Scientist: The target is SsrA-binding protein: MKVINRVYNREYEELEKYEAGIALTGGEVKEVKKGGIKLEGSYVKLMESGPHLVNAEIPAYKYAKNENYDPKRSRKLLLHKDELEHIRSKIASTPSLTVIPIACYNKGNLIKLEIALSRGRKDIEKRKREKAKEIKRSQQREAKEYMKN

The starting nanobody, numbered sequentially, is: QVQLVESGGGSVQAGGSLRLSCAASGSISRIQRMGWFRQAPGKEREGVAALNLLVDVPYYADSVKGRFTVSLDNAKNTVYLQMNSLKPEDTALYYCAALMSTSYNPLDEENYDYWGQGTQVTVSA

The two are predicted to dock like this:
Amino acid sequence: MKVINRVYNREYEELEKYEAGIALTGGEVKEVKKGGIKLEGSYVKLMESGPHLVNAEIPAYKYAKNENYDPKRSRKLLLHKDELEHIRSKIASTPSLTVIPIACYNKGNLIKLEIALSRGRKDIEKRKREKAKEIKRSQQREAKEYMKN
Amino acid sequence: QVQLVESGGGSVQAGGSLRLSCAASGSISRIQRMGWFRQAPGKEREGVAALNLLVDVPYYADSVKGRFTVSLDNAKNTVYLQMNSLKPEDTALYYCAALMSTSYNPLDEENYDYWGQGTQVTVSA
């Protein structure tokens, strides 16, 4: 089983990729093994209690207790401490960065989540336009200086 | 769809304090950034403060550093702007905005996806 975030390549540029574990209930594991996870619109939030996948949807498993089940509940991710500190530092110091799930898959009996340190493509396009304007203004100033006698 | 409702505006004398609130509803779990913007009469709208919801890191315009504090109440899905030591120059219509992605300058309004209607802040000399 492998579920892909279908909007990732359109919306984000990948900088760095990591494999995380994900804490799921028994019912959730069964749904995810059937491909029952929606990754579009989700992201990773770096809470004090650790990294969490937010806004991912896993439907209720029909043979489990479903009282008060939230399909979009946040789910704790398991990441190496060095990786988490690196990601946290990058996000805190660089406003353009975020962490987005790319894929969810099974690796043996475990469910894994591939996450990426990412930059939004709309922000990249805007930065390029602003740099182009700055370069054009600089070139125009240089041209004007050469035209002074 | 996200809806943002600002509240807490009003009139105060210079040196006073106000606390603005921005209550978010709808598809709020997709929000990655929240921003506060203001527009004074005859001026362009400018960024005041923003919050990176992934790591709870604030950003401030130089004109408000040390006086304003942005914060988040996750339980109420509400972002606050605590404004202390208010000056007449802070008089403006204050807007809350939400961004579903990232921005290299979180105080730049161009990329923000959703906007509130604004709340008036008036600071008398």
């Amino acid at each position: 089983m492998k579920v892909i975030n279908r909007v990732y390549n359109r919306e984000y540029e990948e900088l760095e990729k990591y494999e995380a574990g994900i804490a799921l209930t028994g019912g959730e594991v069964k749904e995810v093994k059937k491909g029952g996870i929606k990754l579009e619109g989700s992201y990773v939030k770096l809470m004090e209690s650790g990294p969490h996948l937010v806004n991912a949807e896993i439907p209720a498993y029909k043979y489990a207790k479903n009282e008060n089940y939230d399909p979009k509940r946040s789910r704790k991710l398991l990441l190496h401490k060095d990786e988490l500190e690196h990601i946290r530092s990058k996000i805190a110091s660089t406003p353009s960065l975020t962490v987005i799930p790319i894929a969810c898959y099974n690796k043996g009996n475990l469910i894994k989540l591939e996450i990426a340190l990412s930059r939004g493509r709309k922000d990249i396009e805007k930065r390029k336009r602003e740099k182009a304007k700055e370069i054009k203004r600089s070139q125009q100033r240089e041209a004007k200086e050469y035209m002074k006698n | 769809q996200v809806q943002l409702v600002e509240s807490g505006g009003g009139s105060v004398q210079a040196g006073g304090s106000l606390r603005l609130s921005c209550a978010a509803s709808g598809s709020i779990s997709r929000i990655q950034r929240m921003g506060w913007f203001r527009q004074a009469p005859g001026k362009e709208r400018e960024g005041v403060a923003a919050l990176n919801l992934l790591v709870d890191v604030p950003y401030y315009a130089d004109s408000v550093k040390g006086r304003f504090t942005v914060s988040l109440d996750n339980a109420k899905n509400t972002v606050y702007l605590q404004m202390n030591s208010l000056k007449p120059e802070d008089t403006a219509l204050y807007y809350c905005a939400a961004l579903m992605s990232t921005s290299y300058n979180p105080l730049d309004e161009e990329n923000y996806d959703y906007w509130g209607q604004g709340t008036q802040v008036t600071v008398s000399a």

Colleague: Every structure and outcome here reflects a computed view of the interface, not a measurement.

Scientist: In the binder's CDR2, Leu53 grazes target Lys45, while Leu54 rests against target Tyr43 and Thr98 and pairs backbones with Leu46. With p.Leu53Tyr + p.Leu54Phe, would the binder hold on more firmly?

Colleague: No, far less firmly, by prediction. No reliable pose emerges, perhaps because two aromatic rings crowd the backbone pairing.

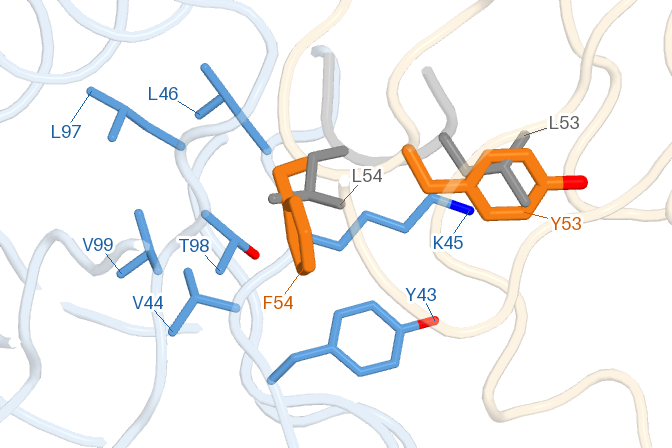
p.Leu53Tyr + p.Leu54Phe near target Tyr43, Lys45 and Leu46, with old side chains gray, new ones orange and target residues blue. Throughout, dashed lines are the polar contacts of just the one model drawn; the discussion ignores those that don't recur across predictions.

Scientist: In CDR3, Tyr104 contacts target Asp123, Lys126 and Arg127, and binder Asp108 salt-bridges that lysine. Is binding better after p.Leu54Ile + p.Tyr104Trp + p.Asp108Glu, or not?

Colleague: Not. It's predicted to be much worse, with no trustworthy pose to show which change is responsible.

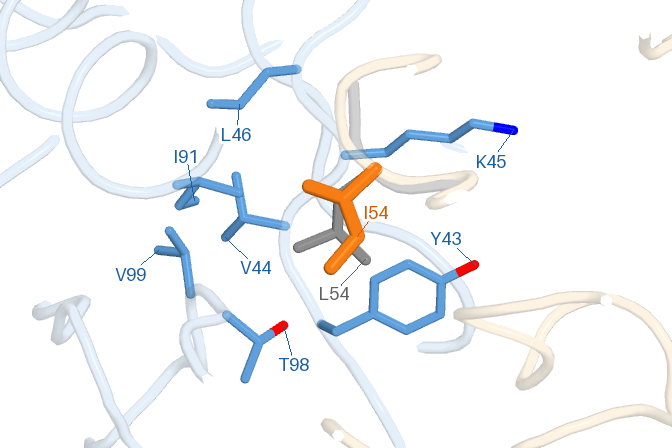
p.Leu54Ile near target Leu46, Ile91 and Thr98.

Scientist: Binder Ser103 brushes target Pro95, Ser96 and Asp123. How does p.Leu53Tyr + p.Ser103Asp affect the thermodynamic favourability of binding?

Colleague: Predicted favourability drops sharply, and placement becomes uncertain. The new carboxylate may repel target Asp123, or the tyrosine may fit poorly.

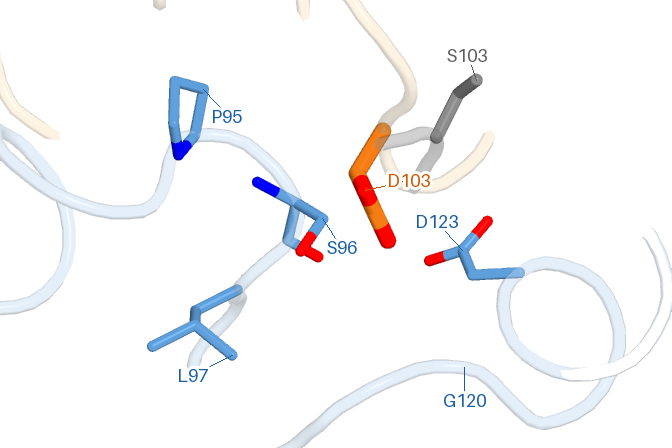
p.Ser103Asp near target Pro95, Ser96 and Asp123.

Scientist: Ser29 in CDR1 hydrogen-bonds to target Asn55, and Asn111 in CDR3 skims target Asp123 and Lys126. What's the verdict on p.Ser29Val + p.Asn111Lys?

Colleague: Unfavourable, with far weaker predicted binding and no settled pose. Losing serine's hydroxyl could matter, as could adding positive charge near target Lys126.

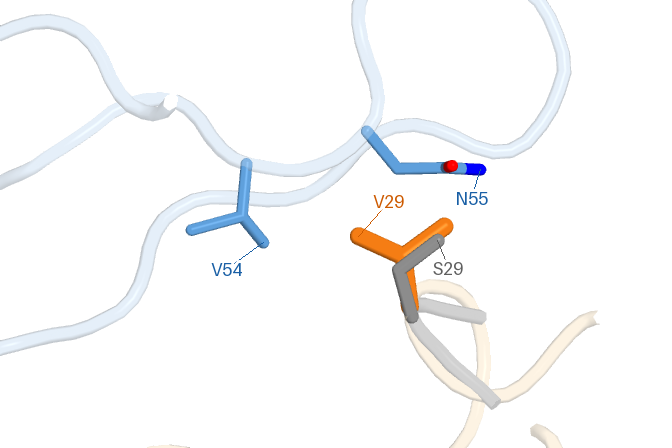
p.Ser29Val, overlaid on the parent's pose, near target Val54 and Asn55.

Scientist: Next to binder Ser29, Arg30 lightly contacts target Gly41, Tyr43 and Asn55. Would p.Ser29Ile + p.Arg30His give a firmer hold?

Colleague: No, the modelled hold is much weaker, without a dependable pose. The lost hydroxyl is again a suspect, though neither trial isolates it.

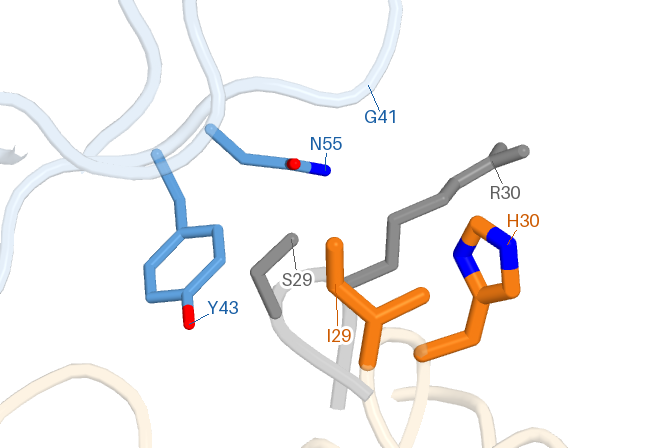
p.Ser29Ile + p.Arg30His near target Gly41, Tyr43 and Asn55.

Scientist: Asn52 in CDR2 just reaches target Ile91, and binder Leu54 and Tyr104 still have their original contacts. Is binding better after p.Asn52Lys + p.Leu54Ile + p.Tyr104Ser?

Colleague: Better, yes, in the prediction, and this becomes the parent. Lys52 hydrogen-bonds to the target backbone at Ile91, Thr94, Pro95 and Leu97. Ile54 keeps the backbone pairing and nestles among target Val44, Ile91, Thr98 and Val99, a largely nonpolar patch that plausibly suits it. Ser104 retains a backbone hydrogen bond to target Asp123 and also bonds through its hydroxyl. Any of these could contribute.

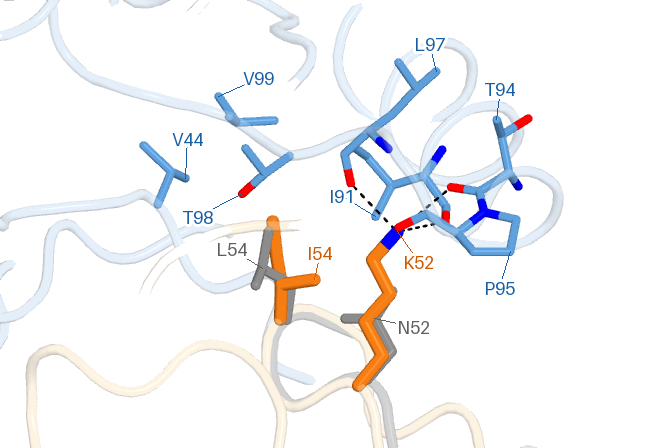
p.Asn52Lys + p.Leu54Ile near target Val44, Ile91, Pro95 and Val99.

Scientist: Binder Leu53, beside that isoleucine, grazes target Tyr43 and Lys45, while Ser101 in CDR3 brushes target Tyr12 and Gly120. How does binding favourability respond to p.Leu53Asn + p.Ile54Pro + p.Ser101Asp?

Colleague: Computed favourability falls steeply, leaving no credible pose. Proline lacks an amide hydrogen, so it may disrupt pairing with target Leu46.

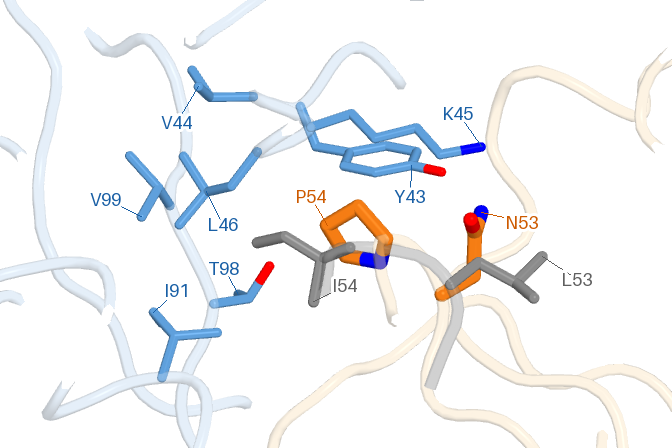
p.Leu53Asn + p.Ile54Pro, overlaid on the parent's pose, near target Lys45 and Leu46.

Scientist: Tyr59 in CDR2 leans on target Pro95. What's the verdict on p.Leu53Pro + p.Tyr59Leu?

Colleague: Unfavourable: expected binding is far weaker, and the pose is unresolved. Proline might distort CDR2, while leucine removes a ring suited to target Pro95.

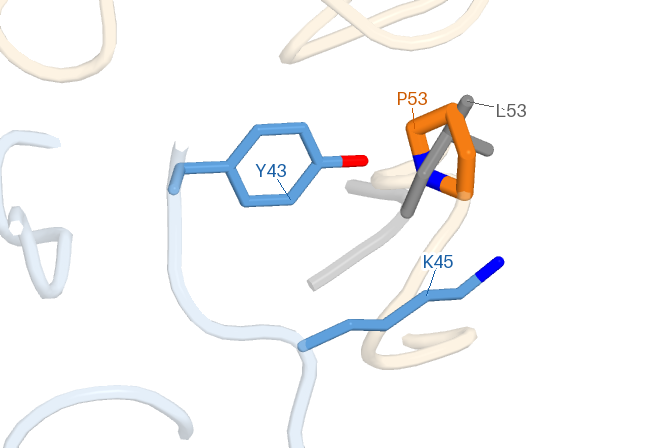
p.Leu53Pro, overlaid on the parent's pose, near target Tyr43 and Lys45.

Scientist: Binder Arg30 still only skims the target, and Asn111 now has no consistent contact. Would the binder grip more firmly with p.Arg30Ala + p.Asn111Asp?

Colleague: Yes, more firmly, as modelled, so both carry forward. Ala30 keeps the same light contacts. Asp111 salt-bridges target Lys126, which may outweigh sitting near negatively charged target Asp123, though the trial doesn't separate the changes. Binder Arg33 and Thr102 lose hydrogen bonds to target Pro95 and Gly120, respectively.

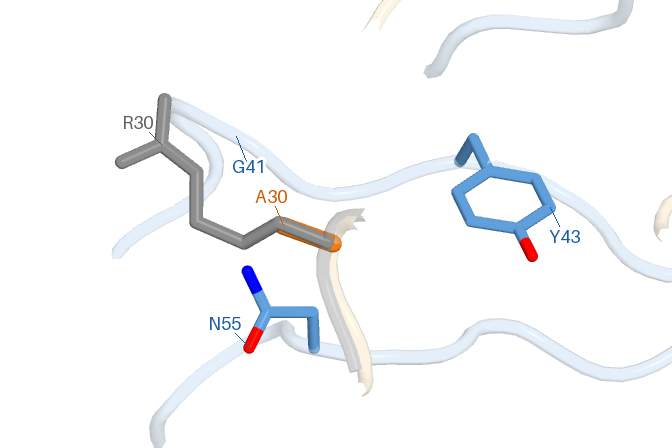
p.Arg30Ala near target Gly41, Tyr43 and Asn55.

Scientist: In CDR2, Lys52 bonds to the backbone around target Pro95, while Val57 lacks a steady partner. Is binding better after p.Lys52Met + p.Val57Lys, or not?

Colleague: Better, by prediction, making this the parent. Met52 trades those bonds for packing against target Pro95, and Lys57 hydrogen-bonds to target Ala92's backbone. Binder Arg33 and Thr102 regain the bonds just lost, and Asp111's backbone bonds to target Lys122. Both loops may sit better this way.

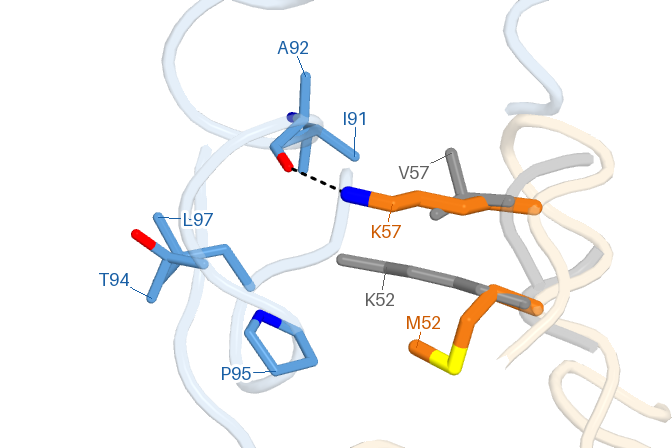
p.Lys52Met + p.Val57Lys near target Ala92 and Pro95.

Scientist: Gln32 in CDR1 hydrogen-bonds to target Tyr12 and Thr98 and lies against Tyr43. Binder Ile54 contacts target Leu46, Ile91, Thr98 and Val99. How does p.Gln32Leu + p.Ile54Leu affect binding favourability?

Colleague: It goes far down in the prediction, with no convincing pose. Leu54 fits the starting design, so losing glutamine's hydrogen bonds seems the likelier cause.

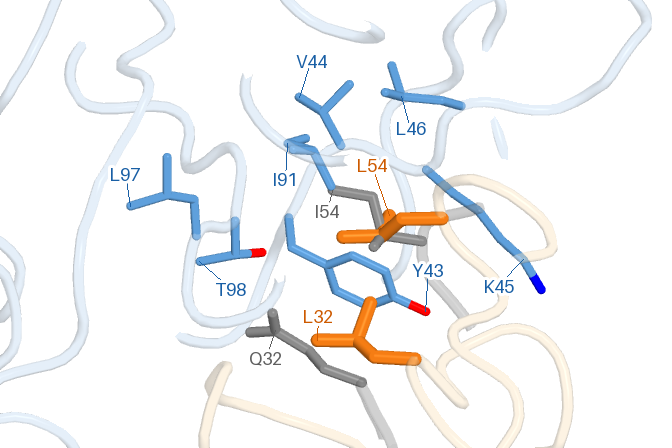
p.Gln32Leu + p.Ile54Leu near target Tyr43, Leu46 and Thr98.

Scientist: Binder Ser101 grazes target Tyr12 and Gly120, Ser103 pairs backbones with target Ser96, and Glu110 salt-bridges target Arg129. What's the verdict on p.Ser101Arg + p.Ser103Val + p.Glu110Asp?

Colleague: Unfavourable, with much weaker predicted binding. Arg101 reaches target Glu11, Tyr12, Gly120 and Arg121, Val103 meets target Gly120 and Lys122, and Asp110 bridges target Arg129 and Lys133. However, binder residues 102 to 104 lose backbone-mediated bonds to target Ser96, Gly120 and Asp123, suggesting that added bulk displaces CDR3.

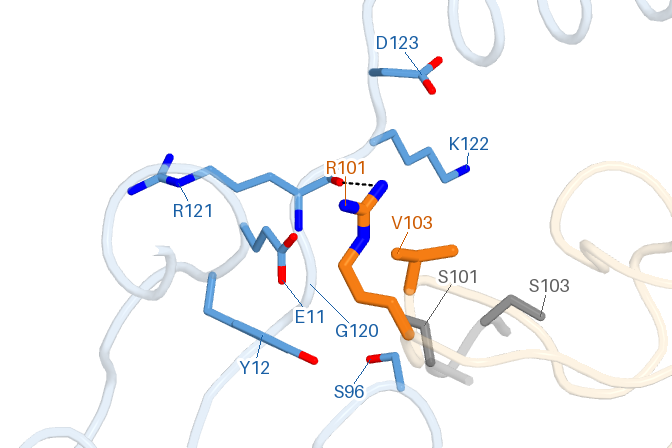
p.Ser101Arg + p.Ser103Val near target Tyr12, Ser96 and Gly120.

Scientist: Binder Tyr59 and Pro106 both rest on target Pro95. Would p.Tyr59Trp + p.Ser101Glu + p.Pro106His make the hold firmer?

Colleague: No, far less firm, as computed. His106 keeps that contact, but Trp59 loses it. Glu101 presses against target Tyr12, Gly120 and Lys122, while binder Thr102 and Asp111 lose hydrogen bonds to the latter two. Position 101 may need to stay small.

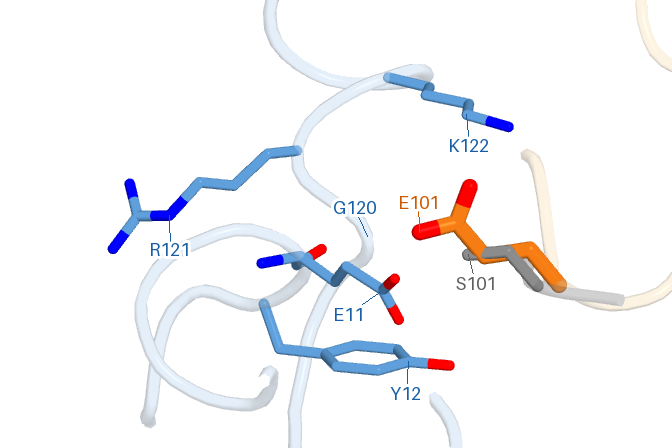
p.Ser101Glu near target Tyr12, Gly120 and Lys122.

Scientist: Asp113 in CDR3 salt-bridges target Lys122, and binder Gln32 still bonds to target Tyr12 and Thr98. Is binding better after p.Gln32Arg + p.Asp113Lys?

Colleague: No, it's predicted to be far worse, with no clear placement. The charge reversal probably repels target Lys122, and arginine may not fit glutamine's site.

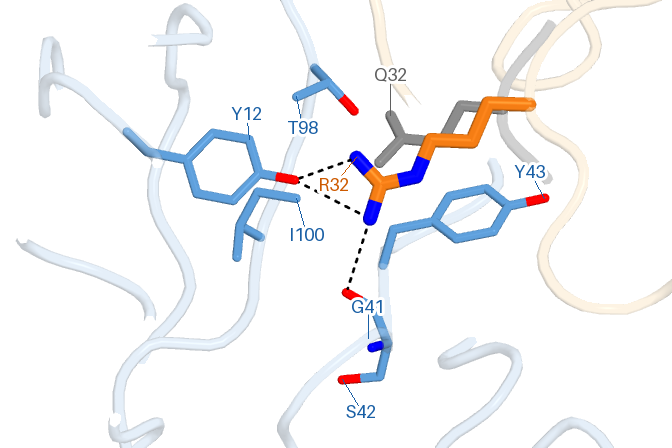
p.Gln32Arg near target Tyr12, Tyr43 and Thr98.

Scientist: Binder Ala30 brushes target Gly41, Tyr43 and Asn55, and Ile54 still pairs with target Leu46. How is binding favourability affected by p.Ala30Leu + p.Ile54Pro?

Colleague: Modelled favourability plunges, without a reliable pose. Proline again plausibly breaks the pairing, though leucine may contribute.

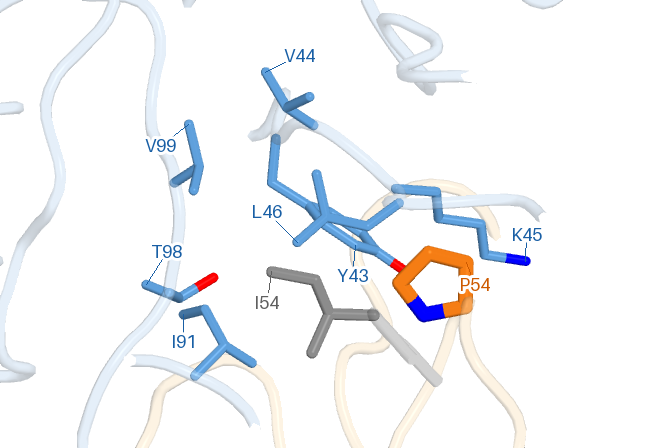
p.Ile54Pro, overlaid on the parent's pose, near target Leu46 and Ile91.

Scientist: Which design is best overall?

Colleague: The last parent, carrying p.Arg30Ala + p.Asn52Met + p.Leu54Ile + p.Val57Lys + p.Tyr104Ser + p.Asn111Asp, is predicted to bind far better than the start: QVQLVESGGGSVQAGGSLRLSCAASGSISAIQRMGWFRQAPGKEREGVAALMLIVDKPYYADSVKGRFTVSLDNAKNTVYLQMNSLKPEDTALYYCAALMSTSSNPLDEEDYDYWGQGTQVTVSA

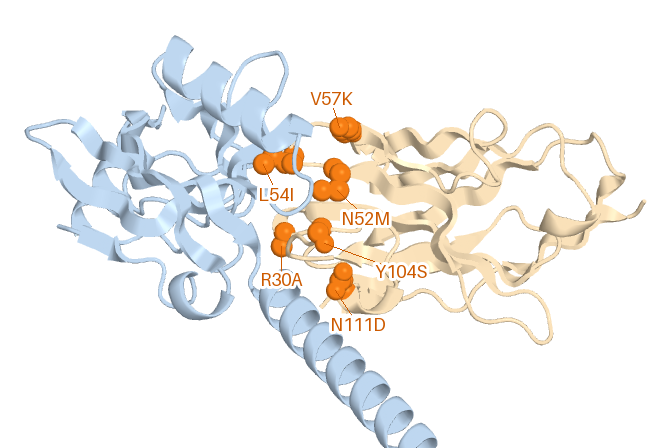
The final complex, with target pale blue, binder pale orange and side chains differing from the start as orange spheres.

Scientist: What does this target want from a binder?

Colleague: The predictions favour aliphatic Ile54 and Val55 against target Leu46 and Ile91, with backbone pairing intact. They favour Met52, Tyr59 and Pro106 packing around target Pro95, and Lys57 donating a hydrogen bond nearby. Polar Ser29 and Gln32 anchor CDR1. In CDR3, small hydroxyl-bearing residues at 101 to 104 appear to preserve hydrogen bonding, while acidic residues at 108, 110, 111 and 113 meet target Lys122, Lys126 and Arg129.

They disfavour binder prolines at 53 or 54, hydrophobic replacements at 29 or 32, larger residues at 101 or 103, and lysine at 111 or 113. Every trial combines changes, so each single-position preference remains an inference.